# Side-chain changes in a minibinder for a Viridibacillus competence protein

The starting design is a 67-residue minibinder that lays two helices against a largely helical face of its target, a competence protein from Viridibacillus. The loop joining them reaches a neighbouring target strand.

Target sequence: MDEKLTKLSNFTLSFSTFALMPVFEGNHIYTRVVEKEREFLVDARPSRVIHKSCSDYGTSFKLATNKSKEYLGARHKLPIVVAYDYGTPCIFMPTLSPSSHYNVWFAMHAIEFFEDAGPSKSLVSFKNGQDVEVDVSVITMRTQLAMAYFLQQRFEIKRPSLF

Starting design: NLTPEEVDEARDEAVNSALDSFIKELTGLEGGSEKWKEAQQRNSDNLIGIEYAYEAAMRAALIAAAQ

Backbone model:
Amino acid sequence: MDEKLTKLSNFTLSFSTFALMPVFEGNHIYTRVVEKEREFLVDARPSRVIHKSCSDYGTSFKLATNKSKEYLGARHKLPIVVAYDYGTPCIFMPTLSPSSHYNVWFAMHAIEFFEDAGPSKSLVSFKNGQDVEVDVSVITMRTQLAMAYFLQQRFEIKRPSLF
Amino acid sequence: NLTPEEVDEARDEAVNSALDSFIKELTGLEGGSEKWKEAQQRNSDNLIGIEYAYEAAMRAALIAAAQ
């Protein structure tokens, strides 16, 4: 068990959350949460954290996924809206199937750029200057980003204007 | 002269084509948020245009259906 990071038993993601990354220790999977000014562990795998966060905001992972399918079609590895803040969607995008134990969730709002880091590897740079490496190609990451932006745009266009 | 249902279908096809084009554009871009912002703006303008065309076509279709 890595004693360098604080371990939380209860956590709900927010606009401060940049990434949910799996950490394997023995037969257990924790979530490494990367935020703007801190990081810590949650005693739950990333899929449970995202499901609980959806529920805490009054939706569900299933409902969020179905809404994404409405806008993006029946595609694999769909980004989802986890929360809304005065009409602004909080969008998270997966690197792999959401059911994969190796899946990483990234907040669309947190990413500054991606760099190719080798075959099936990308360096993800956050807006706070932090970097993380993931085991998916930069093409995969750019595809996820495109879908997340498209989801945001569809949501904003369909949202009633003030006038 | 399209029916309301045909107008909906045409809009869905245009939106799906815009998505595919946007994915192709972004997957070919290296770099960060500056280049993505320009591509995002072009895609946003395209989607807005699709919505305006849809609204006009749907209004015409509904008027025609009302005789």
């Amino acid at each position: 068990m890595d004693e360098k990071l604080t371990k939380l038993s209860n956590f709900t993601l927010s606009f401060s959350t940049f990434a949910l990354m799996p950490v394997f220790e023995g037969n257990h999977i924790y979530t490494r949460v990367v935020e703007k000014e801190r990081e810590f562990l949650v005693d739950a795998r990333p899929s449970r954290v995202i499901h609980k966060s959806c529920s805490d905001y009054g939706t569900s992972f299933k409902l969020a996924t179905n809404k994404s399918k409405e806008y993006l079609g029946a595609r694999h590895k769909l980004p989802i809206v986890v929360a809304y803040d005065y009409g602004t969607p909080c969008i998270f995008m997966p690197t792999l199937s959401p059911s994969s134990h190796y899946n990483v969730w990234f907040a669309m709002h947190a990413i500054e750029f991606f760099e190719d880091a080798g075959p099936s590897k990308s360096l993800v740079s956050f807006k706070n200057g932090q970097d993380v490496e993931v085991d998916v190609s930069v093409i995969t990451m750019r595809t996820q980003l495109a879908m997340a932006y498209f989801l945001q745009q569809r949501f904003e266009i369909k949202r009633p204007s003030l006038f | 002269n399209l029916t309301p249902e045909e107008v909906d279908e045409a809009r869905d096809e245009a939106v799906n084509s815009a998505l595919d084009s946007f994915i192709k554009e972004l997957t070919g871009l290296e770099g960060g948020s500056e280049k993505w912002k320009e591509a995002q703006q072009r895609n946003s303008d395209n989607l807005i245009g699709i919505e305006y065309a849809y609204e006009a076509a749907m209004r015409a279709a509904l008027i025609a259906a009302a005789q």

Nothing here was measured in a laboratory: structures and outcomes alike are computed. Each variant is built on the best design so far, called the template, and compared with it. Residues cited with numbers up to 67 are the binder's, and higher numbers are the target's.

## Variant 1

Binder Gly32 grazes target Glu112 and Phe113, Ser33 hydrogen-bonds to Glu112, and Leu47 rests against Phe150, Arg154 and Ile157. What's the binding outcome of Gly32→Asn + Ser33→Tyr + Leu47→Phe?

A large predicted reduction, with no reliable bound structure. All three residues grow, so crowding is plausible.

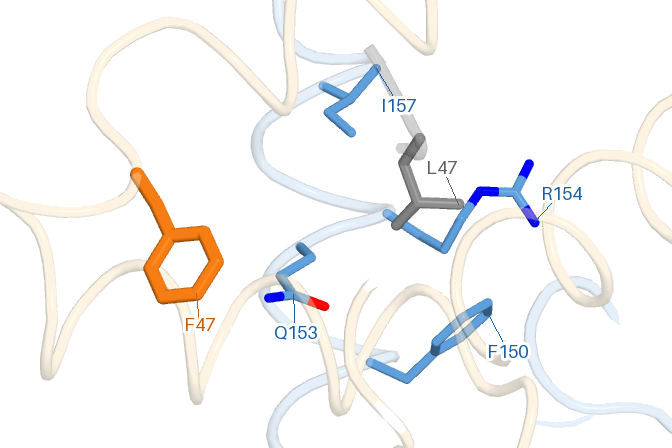
Leu47→Phe overlaid on the template's pose near Phe150, Arg154 and Ile157, with the old side chain gray, the new one orange and target residues blue. Here and below, any dashes link polar atoms that lie close in one sampled model; the discussion ignores those that don't recur across predictions.

## Variant 2

Binder Leu19 nestles against target Leu72 and Phe150. What does Leu19→Glu do to affinity?

It sharply lowers predicted affinity, and the binder's placement becomes uncertain. A carboxylate on a fairly short side chain probably suits these nonpolar neighbours poorly.

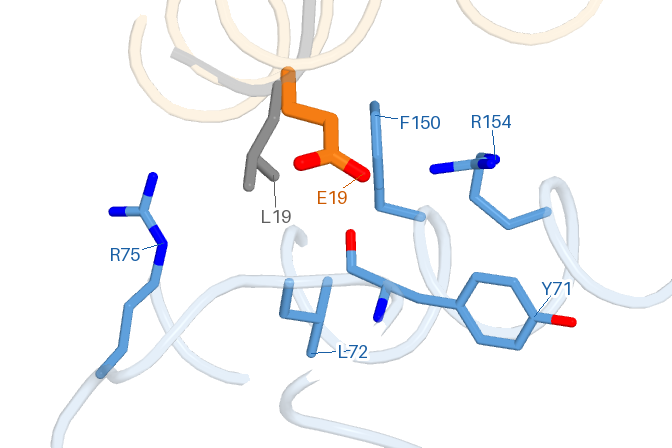
Leu19→Glu overlaid on the template's pose near target Leu72, Arg75 and Phe150.

## Variant 3

Binder Phe22 touches target Ala146 and Tyr149, Thr27 meets Arg142 and Thr143, and Glu30 brushes Arg142. Does Phe22→Arg + Thr27→Glu + Glu30→Asp make the binder stickier?

No, it is predicted to be less sticky. The new contacts are uncertain, but losing aromatic packing may contribute.

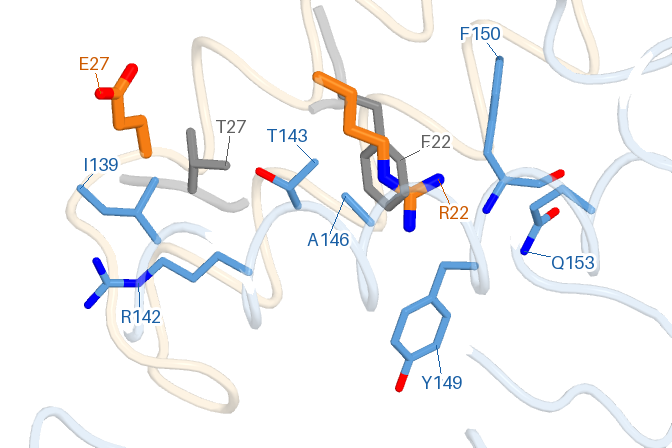
Phe22→Arg + Thr27→Glu near target Arg142, Thr143, Ala146 and Tyr149.

## Variant 4

Binder Arg11 sits near the target's similarly charged Arg154 and Lys158, while Val15 and Leu47 both touch Phe150 and Arg154. What comes of Arg11→Tyr + Val15→Tyr + Leu47→Trp?

A large reduction in predicted binding, without a dependable pose. Three new aromatic side chains may overfill this patch, though none can be blamed individually.

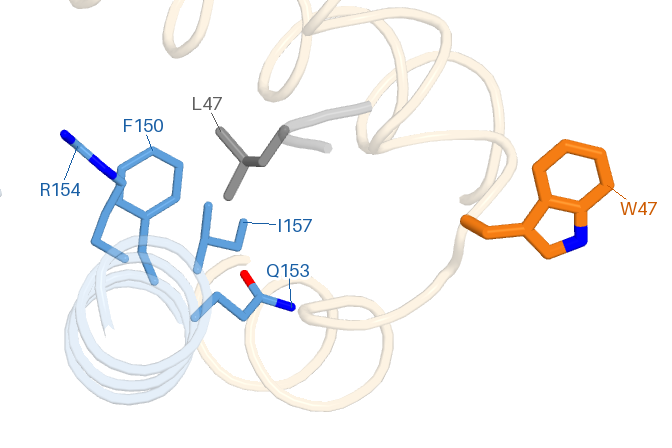
Leu47→Trp overlaid on the template's pose near target Phe150, Arg154 and Ile157.

## Variant 5

Binder Leu26 covers target Ala146, Glu30 skims Arg142, and Leu47 contacts Phe150, Arg154 and Ile157. What does Leu26→Ile + Glu30→Asp + Leu47→Tyr do to affinity?

It lowers computed affinity and leaves the pose unresolved. Every variant with an aromatic residue at 47 has lost, suggesting limited room, although each carries other changes.

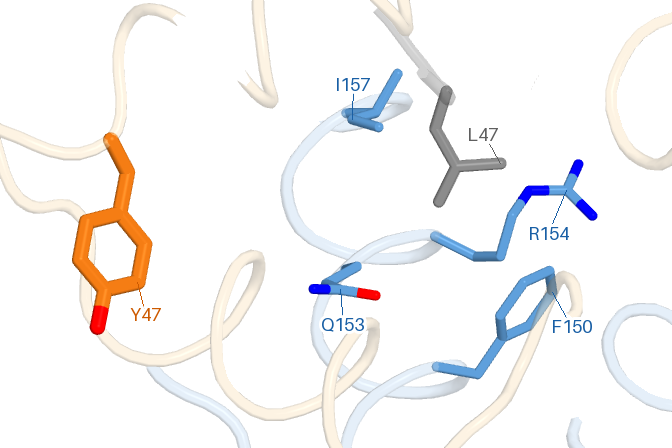
Leu47→Tyr overlaid on the template's pose near target Phe150, Arg154 and Ile157.

## Variant 6

Binder Thr27 and Leu29 both make backbone hydrogen bonds with target Arg142. Does Thr27→Tyr + Leu29→Glu make the binder stickier?

No, it is modelled as far less sticky and cannot be placed reliably. The new side chains might disturb the turn that presents this backbone to Arg142.

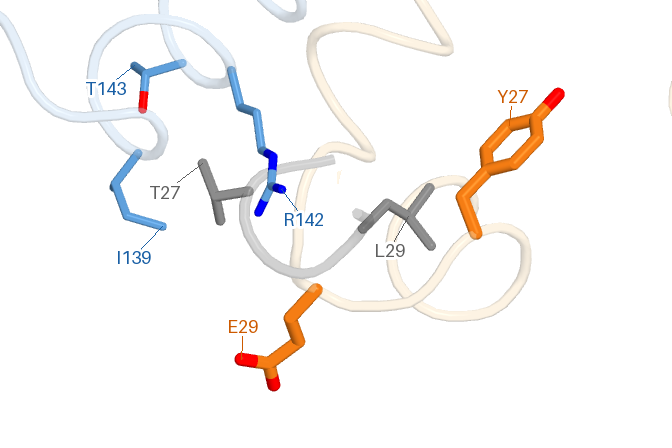
Thr27→Tyr + Leu29→Glu overlaid on the template's pose near target Ile139, Arg142 and Thr143.

## Variant 7

Binder Ser44, on the second helix, scarcely reaches target Gln153 and Ile157. What's the binding outcome of Ser44→Arg?

A large predicted improvement, making this the template. Arg44 forms a salt bridge with target Glu156, and binder Asn16 gains a hydrogen bond to Arg75. Arginine probably helps by reaching an acidic group too distant for serine.

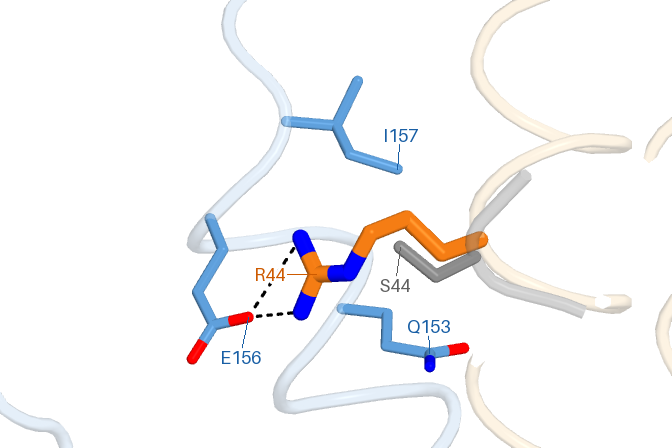
Ser44→Arg near target Gln153, Glu156 and Ile157.

## Variant 8

Binder Leu19 lies against target Leu72, Arg75 and Phe150, while Glu30 grazes Arg142. What does Leu19→Trp + Glu30→Tyr do to affinity?

Predicted affinity falls steeply, and no trustworthy pose emerges. Tryptophan's rigid rings may not fit leucine's space, though Tyr30 could also contribute.

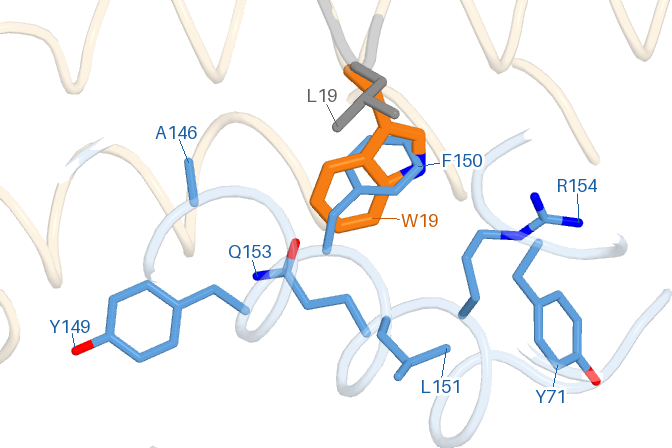
Leu19→Trp overlaid on the template's pose near target Tyr71, Phe150 and Arg154.

## Variant 9

Binder Ser33 hydrogen-bonds to target Glu112, while Asn43 touches Phe150 and hydrogen-bonds to Gln153. Does Ser33→Tyr + Asn43→Leu make the binder stickier?

No, far less sticky in the prediction. Tyr33 hardly contacts Glu112, and Leu43 leans on Tyr149 and Phe150. Although Arg44 gains a hydrogen bond to Gln153, Asn16 loses Arg75, and Ala18 and Phe22 lose Phe150. The new contacts apparently cannot repay these losses.

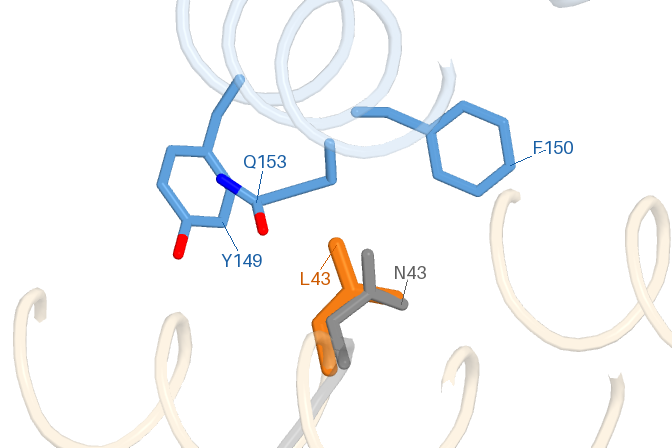
Asn43→Leu near target Tyr149, Phe150 and Gln153.

## Variant 10

Binder Glu55 rests on Pro160 in a target loop. What's the binding outcome of Glu55→Val?

No meaningful predicted shift, so the template stays. Val55 contacts Arg159, Pro160 and Leu162, and binder Tyr54 meets Arg159, but the extra packing brings no evident benefit here.

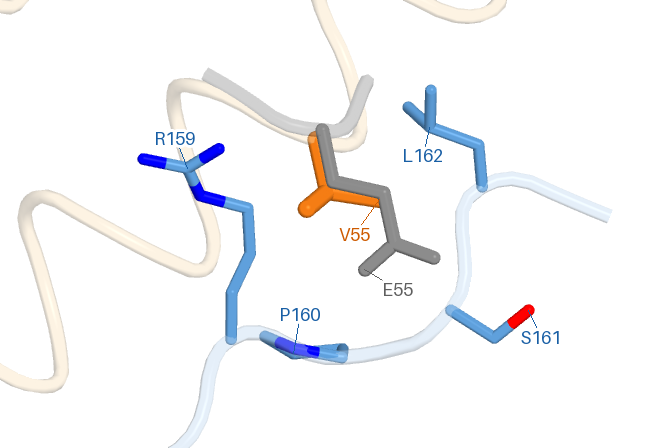
Glu55→Val near target Arg159, Pro160 and Leu162.

## Variant 11

Binder Gln40 touches target Tyr149 and makes a backbone hydrogen bond with Gln153. What does Gln40→Val do to affinity?

It greatly lowers predicted affinity, leaving the pose in doubt. This particular template may depend on glutamine's reach or its greater preference for helices, but the contacts do not settle the cause.

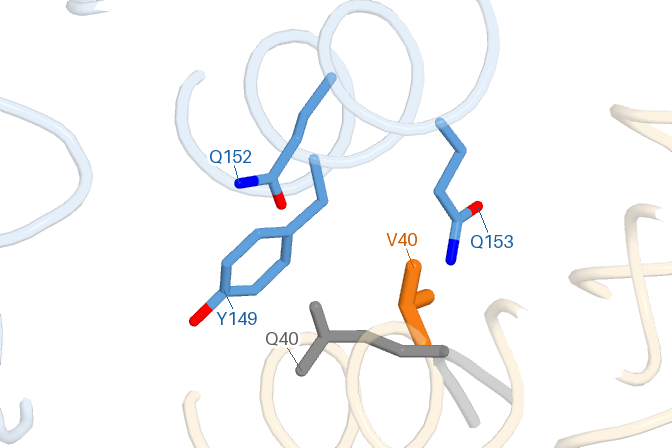
Gln40→Val overlaid on the template's pose near target Tyr149, Gln152 and Gln153.

## Variant 12

Binder Arg11 now lies near target Arg159, Leu19 touches Leu72, Arg75 and Phe150, and Gly31 skims Phe113, Phe114 and Arg142. Does Arg11→Tyr + Leu19→Arg + Gly31→Val make the binder stickier?

Yes, it is predicted to be far stickier and becomes the template. Tyr11 hydrogen-bonds to Arg154, and Val31 settles against Phe114 and Leu145. Despite nearby Arg75, Arg19 keeps contact with Leu72 and Phe150, perhaps through a hydrocarbon stem longer than glutamate's.

Elsewhere, Ile23 meets Met147, and Thr27 and Gln40 gain hydrogen bonds, while Val15, Asn16 and Ala18 lose contacts. Less repulsion at 11 and better loop packing are plausible causes, but the credit cannot be divided.

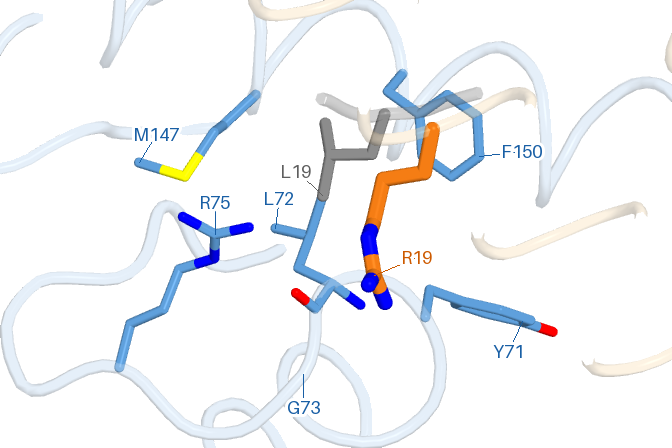
Leu19→Arg near target Leu72, Arg75, Met147 and Phe150.

## Variant 13

Binder Val15 touches target Arg154, Asn43 hydrogen-bonds to Gln153, and Arg44 pairs with Glu156. What comes of Val15→Asp + Asn43→Tyr + Arg44→Asn?

A large reduction in predicted binding, with no convincing placement. Asparagine cannot preserve the salt bridge, which probably explains part of the loss.

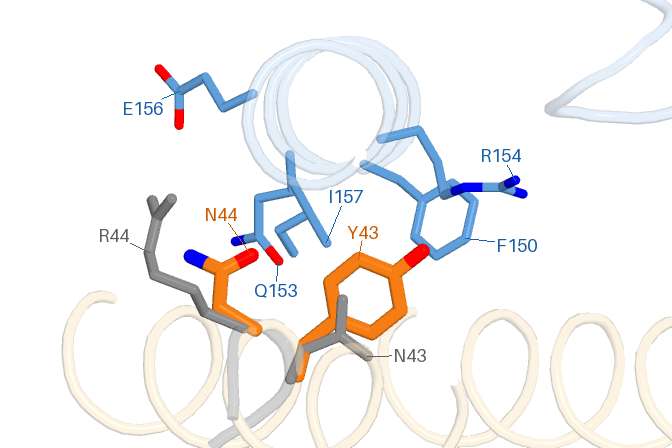
Asn43→Tyr + Arg44→Asn overlaid on the template's pose near target Phe150, Gln153 and Glu156.

## Variant 14

Binder Phe22 contacts target Tyr149 and Phe150, Thr27 touches Ile139 and hydrogen-bonds to Thr143, and Glu30 brushes Arg142. What does Phe22→Met + Thr27→Ile + Glu30→Trp do to affinity?

It lowers modelled affinity. Met22 and Ile27 retain packing and Trp30 makes only glancing contact, but isoleucine lacks threonine's hydroxyl. Hydrogen bonds from Leu29 to Arg142 and Gln40 to Gln153 also disappear, suggesting that these polar contacts matter.

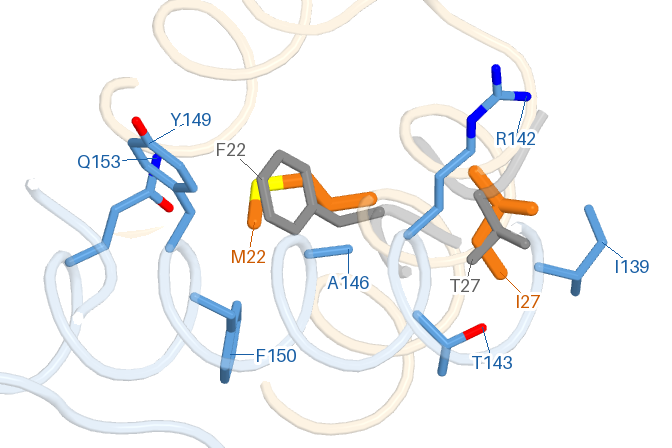
Phe22→Met + Thr27→Ile near target Ile139, Thr143, Tyr149 and Phe150.

## Variant 15

Binder Gln40 touches target Tyr149 and hydrogen-bonds to Gln153, while Glu55 just reaches Ser161. Does Gln40→Val + Glu55→Val make the binder stickier?

Yes, stickier by prediction, and both changes enter the template. Val40 keeps the Tyr149 contact and the backbone bond to Gln153, Val55 covers Arg159, Pro160 and Leu162, and Val31 gains Phe113. Neither change helped alone on the previous template, so their pairing or the changes from variant 12 may account for the difference.

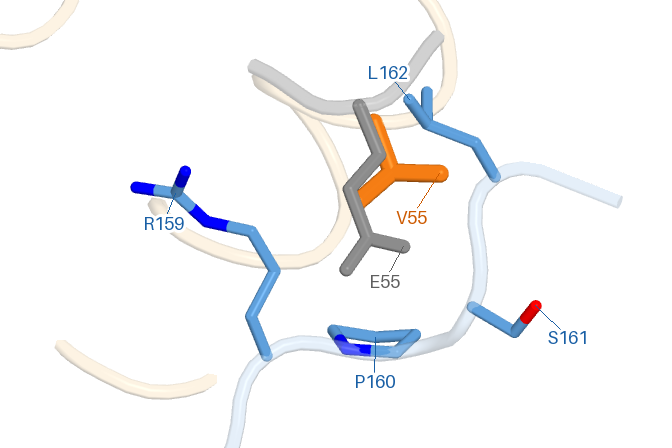
Glu55→Val near target Arg159, Pro160, Ser161 and Leu162.

## Variant 16

Binder Tyr54 leans on target Arg159. What's the binding outcome of Tyr54→Gln?

No meaningful predicted shift, so Tyr54 stays. Gln54 keeps the contact and adds a hydrogen bond to Arg159, which may merely offset losing the ring.

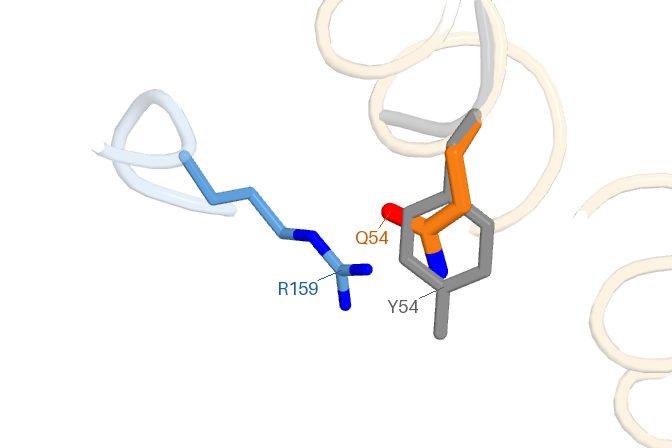
Tyr54→Gln beside target Arg159.

## What the target wants

The best design is variant 15, predicted to bind far better than the start. It carries Arg11→Tyr + Leu19→Arg + Gly31→Val + Gln40→Val + Ser44→Arg + Glu55→Val.

Final design: NLTPEEVDEAYDEAVNSARDSFIKELTGLEVGSEKWKEAVQRNRDNLIGIEYAYVAAMRAALIAAAQ

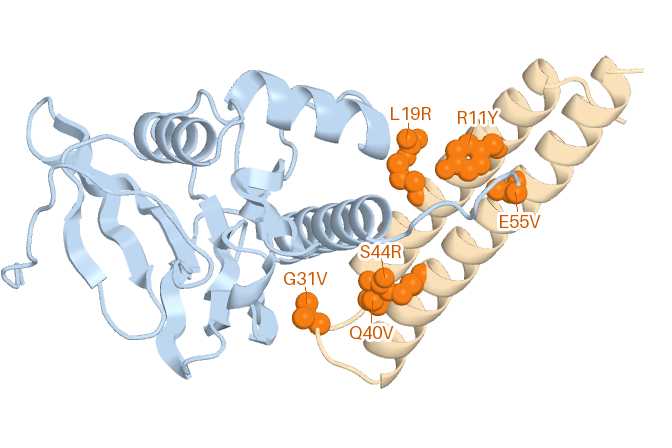
The final complex, with the target pale blue, the binder pale orange and side chains that differ from the start as orange spheres.

The predictions favor a nonpolar core, with binder Phe22, Ile23, Leu26, Trp36 and Leu47 covering the target helix from Ala146 to Ile157. Around it they favor polar partners: Thr27 for Thr143, Asn43 for Gln153, Tyr11 for Arg154 and backbone bonds for Arg142. A long, positive side chain at 44, facing Glu156, has the clearest individual support.

At the edges, the favored combinations have valines at 31 and 55, against the target's strand and loop respectively. Position 19 accepts leucine or, alongside other changes, arginine, while valine at 40 depends on context.

The predictions argue against glutamate at 19. More tentatively, since the changes came in groups, they disfavor bulky aromatics at 19, 33 and 47, and trading the hydrogen bonds at 27 and 43 for packing alone.